# Fitting a nanobody to a GFA family protein

The target is a GFA family protein from Gammaproteobacteria, possibly a single domain of it. The site is a face of strands bordered by loops and a short helix.

Target sequence: MITGSCLCGSVKYEIHGEVSDIVHCHCVTCRKAHGAAFSSVAAVKDSDFTLTSNHALGAFESSKGKMRYFCSNCGTQIYAKREGTPHIMEWFNGCEQPS

Starting nanobody: QVQLQESGGGLVQAGGSLRLSCAVSGSSFRIIIMGWYRQAPGKQREFVASIFSNGGTNYRDSVKGRFTISRDNAKNTVYLQMNSLKPEDTAVYYCNALVVDDSGGYEFENYWGQGTQVTVSS

Structure prediction before any mutation:
Amino acid sequence: MITGSCLCGSVKYEIHGEVSDIVHCHCVTCRKAHGAAFSSVAAVKDSDFTLTSNHALGAFESSKGKMRYFCSNCGTQIYAKREGTPHIMEWFNGCEQPS
Amino acid sequence: QVQLQESGGGLVQAGGSLRLSCAVSGSSFRIIIMGWYRQAPGKQREFVASIFSNGGTNYRDSVKGRFTISRDNAKNTVYLQMNSLKPEDTAVYYCNALVVDDSGGYEFENYWGQGTQVTVSS
Repeated sequence: MITGSCLCGSVKYEIHGEVSDIVHCHCVTCRKAHGAAFSSVAAVKDSDFTLTSNHALGAFESSKGKMRYFCSNCGTQIYAKREGTPHIMEWFNGCEQPS
Repeated sequence: QVQLQESGGGLVQAGGSLRLSCAVSGSSFRIIIMGWYRQAPGKQREFVASIFSNGGTNYRDSVKGRFTISRDNAKNTVYLQMNSLKPEDTAVYYCNALVVDDSGGYEFENYWGQGTQVTVSS
């Protein structure tokens, strides 16, 4: 089990089961959203991803049908979801577990 | 730049089997997920099965136990074995690859094949 949170702790999550390989994404939206040269990302099945605290969760539609979710209090990017897929894309910047 | 090429579709009687293949080619890409979606005439495209780069699989409930997704990493190819086919499985089947780190791109991208027709007669 992997756990993670935003910087301020208002958004928390758990990941149960396997994640995909972790890759670096250098696309424009990742660079701007993360304020960095790349993001570290893996796919997680919807059924394996649980928000355990989400009252501060914000959302931004970065391209048609794709939402990027972040903590509205501290700005930490949490995950992205594209409509019609059975998975989310997890940003490993908030992961509490070394892998 | 990523190209997906499906094969293996066709006409089959209910209860029969087909095996779909999707070969991925192109330059400079990293694929996290490969999978299959399908679209019947007049309907929205729907998820069928997917496989993570490290082997984790996911299936639409209505195909669980009948369809099996697998991949051959050496060939960059994903397969969908479809058993116990029903008329309701009739659709165009599209291969999909989710590519992350598409150099210079605006957003990480889903790439789609051209589709292969599967027709299941009663």

All structures and outcomes here come from computer prediction, and real binding may differ.

Numbering is sequential along each chain, not an antibody scheme. Mutations are always in the binder, where positions 30–33 lie in CDR1, 52–58 in CDR2 and 98–109 in CDR3. Each variant is built from and compared with the working design, the best so far.

## CDR2 and CDR3

Problem. N54 hydrogen-bonds to target V19's backbone, L98 contacts target M89, and G105 and Y106 make backbone hydrogen bonds at the target's V28–T29 helix. What does N54F+L98S+G105T+Y106S do?

Solution. It ranks far lower, with no reliable placement on the target. Shrinking L98 and Y106 plausibly costs packing, though any of the mutations could be responsible.

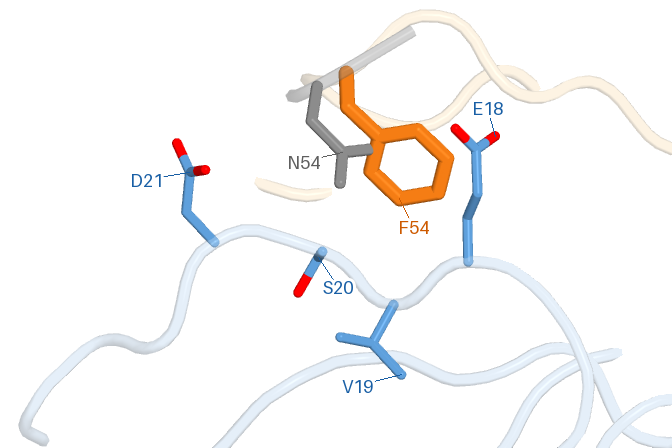
N54F near target V19 and S20, with the old side chain gray, the new orange and target residues blue. Throughout, dashed lines are the polar contacts of just the one model drawn; a bond that most other predictions lack is treated as absent in the text.

Problem. N54 also rests against target S20, while D101 grazes target C25 and H26. How does N54Y+D101G fare?

Solution. It underperforms in silico. Y54 hydrogen-bonds to target E18's backbone, but the binder shifts and CDR1 loses its packing on target V23 and A43. The larger ring may force that move.

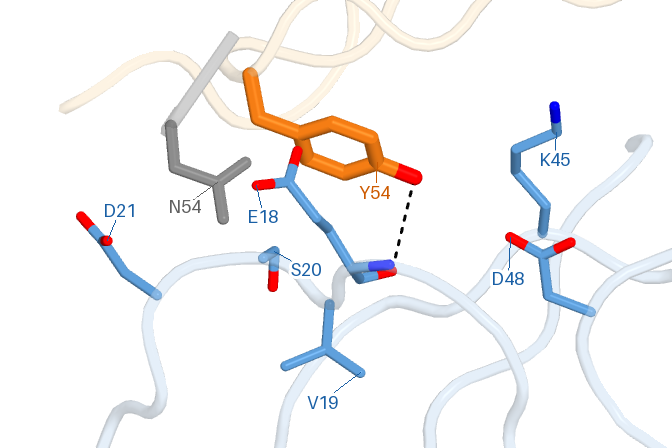
N54Y near target E18, V19 and S20.

Problem. Y106 lies against target V28 and T29, and F108 against target C25, C30, K66, M89 and W91. What follows from Y106F+F108G?

Solution. The ranking is essentially unchanged, and the working design stays. F106 keeps backbone bonds to target T29, while G108 only brushes target R82. The contacts do not explain why losing so much packing costs so little.

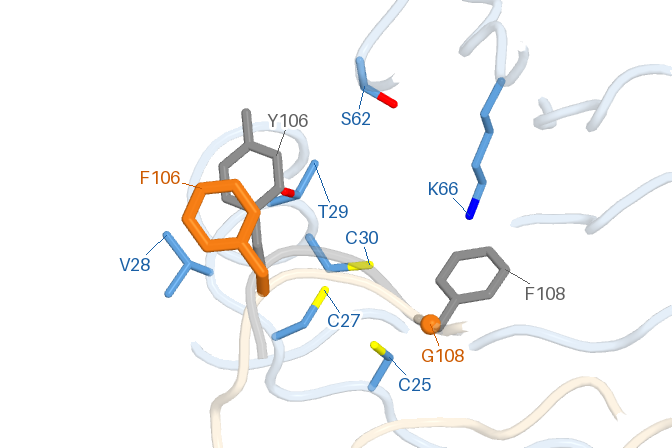
Y106F and F108G near target C25, T29 and K66.

## The loops around target V23, T29 and K45

Problem. I32 sits on target V23 and M89, and D101 is at the interface's fringe. What about I32L+D101L?

Solution. Binding is predicted to be weaker, and the pose is uncertain. The starting contacts offer no clear explanation.

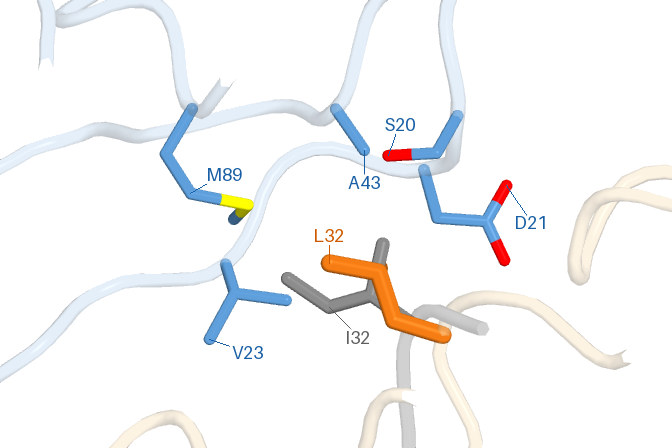
I32L near target V23 and M89.

Problem. F52 spans target V19, S20 and A43–K45, and G56 skims target E18. With I32 and N54 also at the interface, what does I32P+F52Y+N54D+G56D do?

Solution. It is predicted to destabilize the complex greatly, leaving no dependable pose. Proline may distort CDR1, or D54 may repel target E18 and D21.

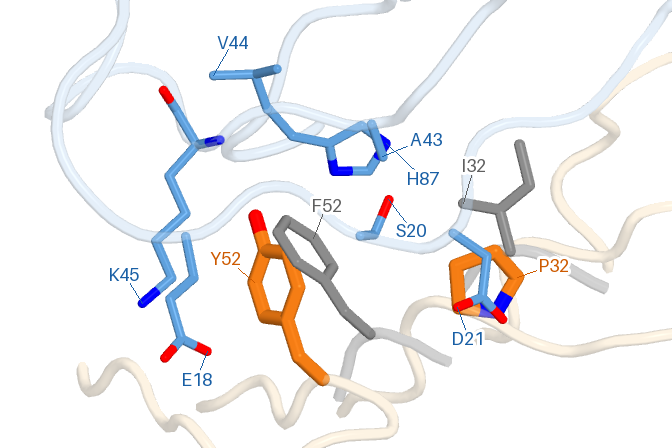
I32P and F52Y near target S20, A43 and K45.

Problem. N58 touches target K45 and P86, and E107 forms salt bridges with target K66 and R68. How does G56D+N58R+G105F+E107K, which also replaces two glycines, compare?

Solution. It ranks far lower and cannot be placed with confidence. Adding positive charges beside the target's lysines and arginine is a likely cause.

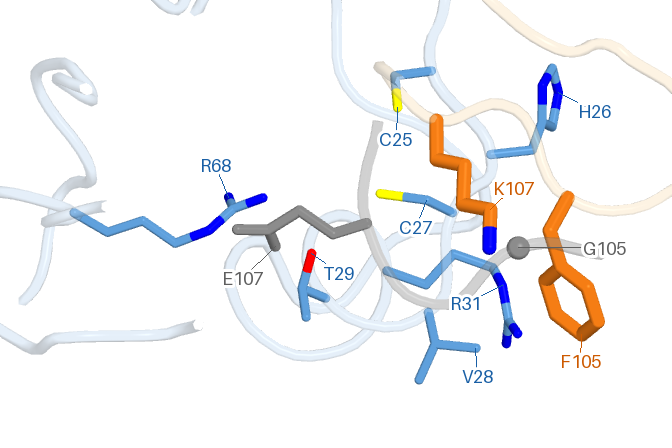
G105F and E107K, overlaid on the earlier pose, near target V28, T29 and R68.

Problem. D101 makes little contact, whereas Y106 covers target V28 and T29. What happens with D101L+Y106L?

Solution. The pair is predicted to impair binding, and no clear pose emerges. Leucine may cover the helix less well than a ring, although D101L could equally be responsible.

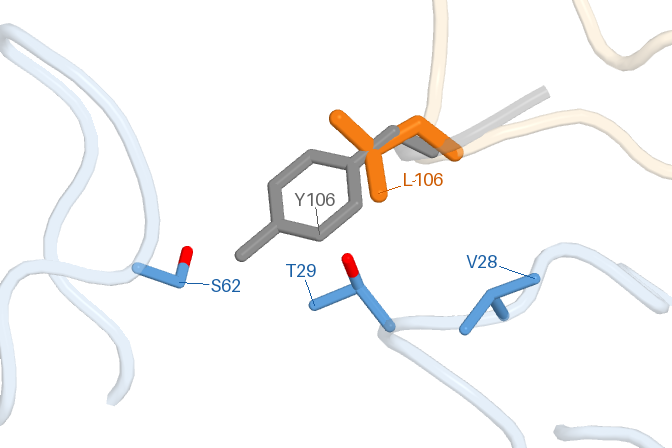
Y106L near target V28 and T29.

Problem. V100 rests on target V23 and C25, near I32's contact with target V23. What does I32L+V100I+D101L+Y106I do, with Y106 again replaced at the helix?

Solution. It underperforms badly in silico, without a trustworthy pose. Every variant carrying D101L or a nonaromatic residue at 106 has lost ground, making both suspects.

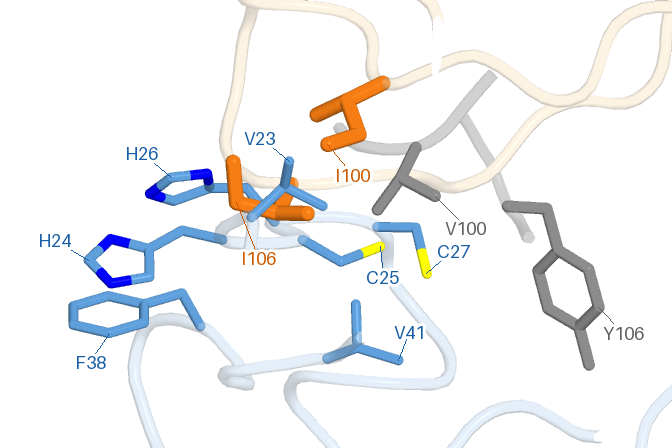
V100I and Y106I, overlaid on the earlier pose, near target V23, C25 and C27.

Problem. R30 and I32 lean on target V23, G56 skims target E18, and G104 has no steady partner. How does R30Y+I32L+G56D+G104E fare?

Solution. It is predicted to bind more tightly and becomes the working design. Y30 adds a hydrogen bond to target D21, L32 keeps target V23, and D56 forms a salt bridge with target K45, despite target D48 nearby. Binder E109 gains a bridge to target R82, while E104 has no steady contact.

The new polar pairings probably help, though credit is shared. I32L and G56D both appeared in losing variants, so a group's failure need not condemn each member.

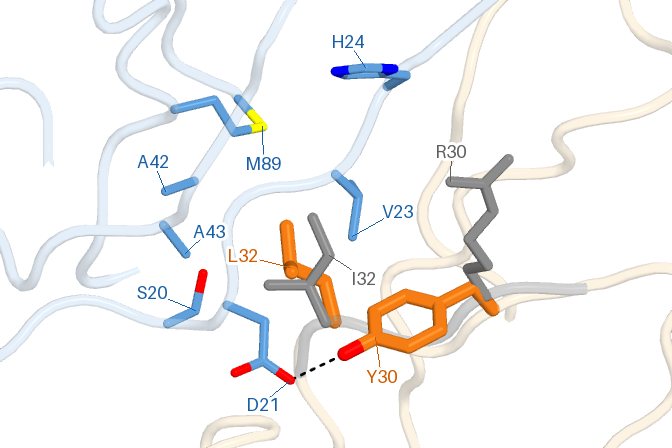
R30Y and I32L near target D21 and V23.

## The strand face and its edge

Problem. I33 lies against target A43 and H87, and S53 hydrogen-bonds to target D21. What does I33E+S53V do?

Solution. It ranks far lower, and its placement is unresolved. Glutamate probably puts a charge where nonpolar packing fits, and valine lacks serine's hydrogen-bonding hydroxyl.

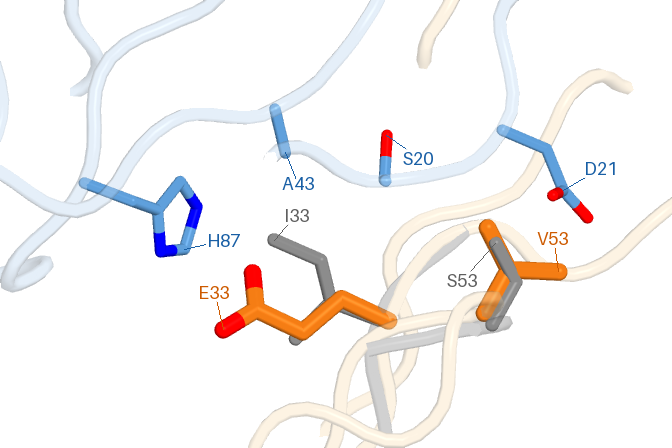
I33E and S53V, overlaid on the earlier pose, near target D21, A43 and H87.

Problem. N58 contacts target K45, and V100 contacts target V23 and C25. What about N58P+V100I?

Solution. Predicted binding is much weaker, with no credible pose. Proline may disturb the backbone next to binder T57, which hydrogen-bonds to target K45.

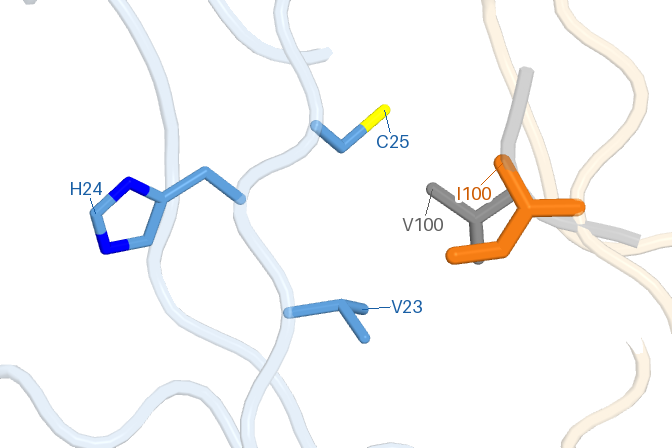
V100I near target V23 and C25.

Problem. L32 touches target V23, and I33 touches target A43 and H87. How does L32F+I33V compare?

Solution. It underperforms in silico. F32 reaches target V41–A43 as well, and V33 keeps only target H87. Meanwhile S53 loses a hydrogen bond to target D21, and V100 and F108 lose packing, suggesting that the ring crowds its neighbours.

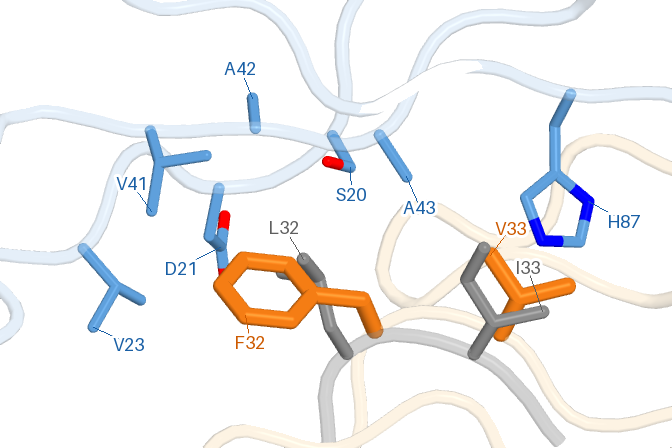
L32F and I33V near target V23, A43 and H87.

Problem. V100 still sits on target V23 and C25, while D101 now has no steady partner. What does V100I+D101Y do?

Solution. It is predicted to improve binding, and both mutations are carried forward. I100 keeps the same partners, perhaps filling the space better. Y101 makes no lasting contact and F108 leaves target C30, so the contacts explain the gain poorly.

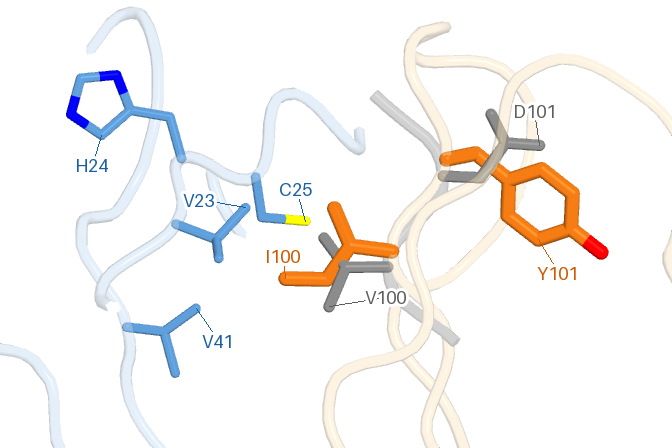
V100I and D101Y near target V23 and C25.

Problem. Y30 engages target D21 and V23, and I33 meets target A43 and H87. What follows from Y30K+I33V?

Solution. The variant ranks higher and becomes the working design. K30 keeps only target V23, and V33 only target H87. Binder F52 gains packing on target H87, as it did with L32F+I33V, so valine may make room for it. That also points to F32 as the earlier liability.

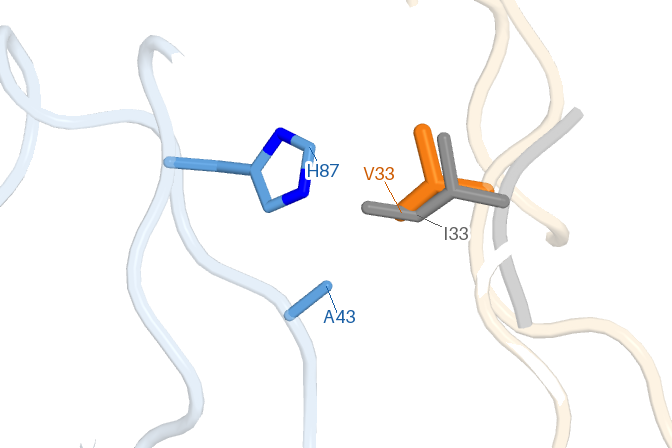
I33V near target A43 and H87.

## Target M89 and the charged rim

Problem. L98 packs against target M89, and E109 pairs with target R82. How does L98G+E109S fare?

Solution. It is predicted to destabilize the complex severely, and the pose is unreliable. Losing a nonpolar contact and a salt bridge together could account for this.

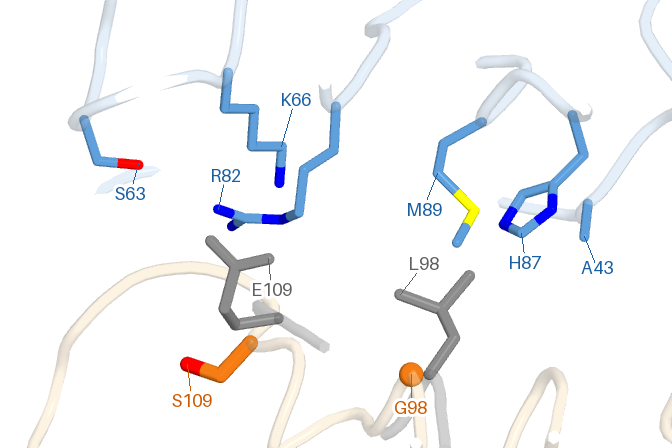
L98G and E109S near target R82 and M89.

Problem. D56 bridges to target K45, and in the working design E104 now bridges to target R31. What does D56T+E104Q do?

Solution. It is predicted to bind much more weakly. T56 hydrogen-bonds to target E18 and Q104 to target R31, while F108 loses target V41. Neutral hydrogen bonds seem a poor substitute for these charge pairs.

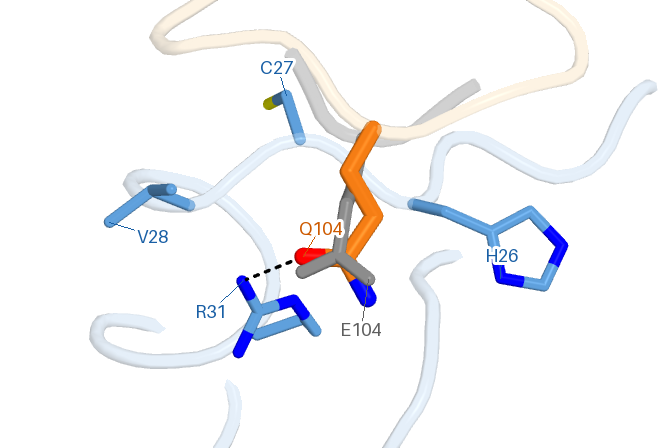
E104Q near target V28 and R31.

Problem. L32 now covers target V23, A42 and A43, and E104 pairs with target R31. What about L32I+E104Q?

Solution. It ranks far lower. I32 misses target A42, Q104 has no steady partner, and CDR3 trades contacts around target V28 and T29. E104Q is common to this loss and the previous one, implicating the missing charge, though it is never tested alone.

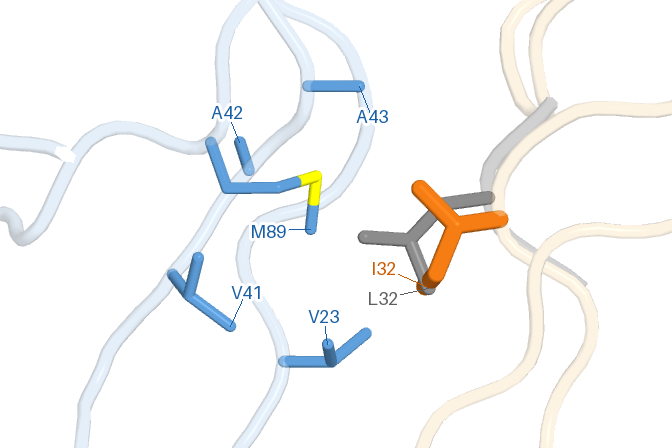
L32I near target V23, A42 and A43.

Problem. L98 rests on target M89, and D102 just reaches target H26. How does L98K+D102G compare?

Solution. It underperforms heavily in silico, with no settled pose. Serine, glycine and lysine at 98 all accompany large losses, suggesting that this spot needs nonpolar bulk.

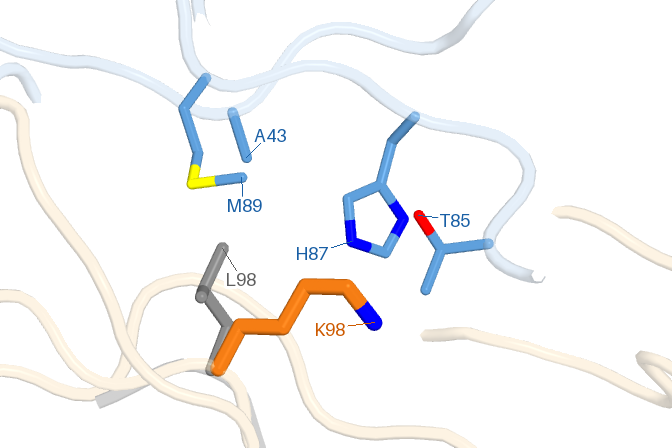
L98K, overlaid on the earlier pose, near target H87 and M89.

## What this target wants

The best design comes from Y30K+I33V. It ranks far above the start, has a confidently predicted interface, and carries R30K+I32L+I33V+G56D+V100I+D101Y+G104E overall.

Final sequence: QVQLQESGGGLVQAGGSLRLSCAVSGSSFKILVMGWYRQAPGKQREFVASIFSNGDTNYRDSVKGRFTISRDNAKNTVYLQMNSLKPEDTAVYYCNALVIYDSEGYEFENYWGQGTQVTVSS

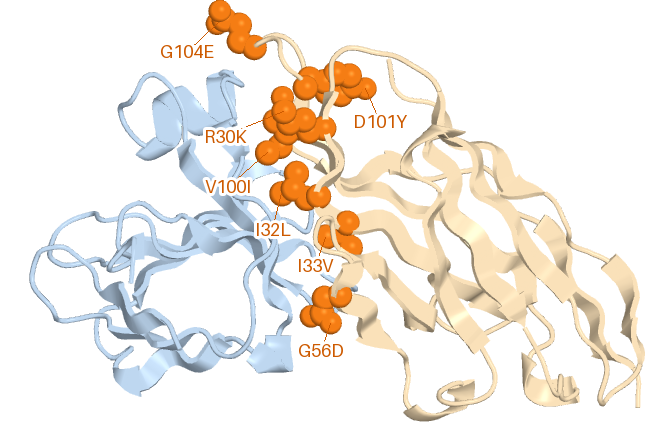
The final complex, with the target pale blue, the binder pale orange and changed side chains as orange spheres.

The predictions favor a nonpolar centre with moderately sized side chains: binder L32 on target V23, A42 and A43, V33 and F52 on target H87, L98 on target M89, and I100 on target V23 and C25. Binder F108 packs widely, yet its removal alongside Y106F makes little difference in the starting design.

At the rim, they favor acidic binder residues facing basic target ones: D56 with K45, E104 with R31, and E109 with R82. They also favor keeping small polar S53 and N54 beside target D21 and S20, and an aromatic residue at binder 106.

Because mutations come in groups, the cautions are inferences. The predictions disfavor a ring at binder 32 or 54, proline at 32 or 58, charge at 33, and a small or charged residue at 98. They also disfavor positive charge at 58 or 107, leucine at 101, and neutralizing the acidic rim.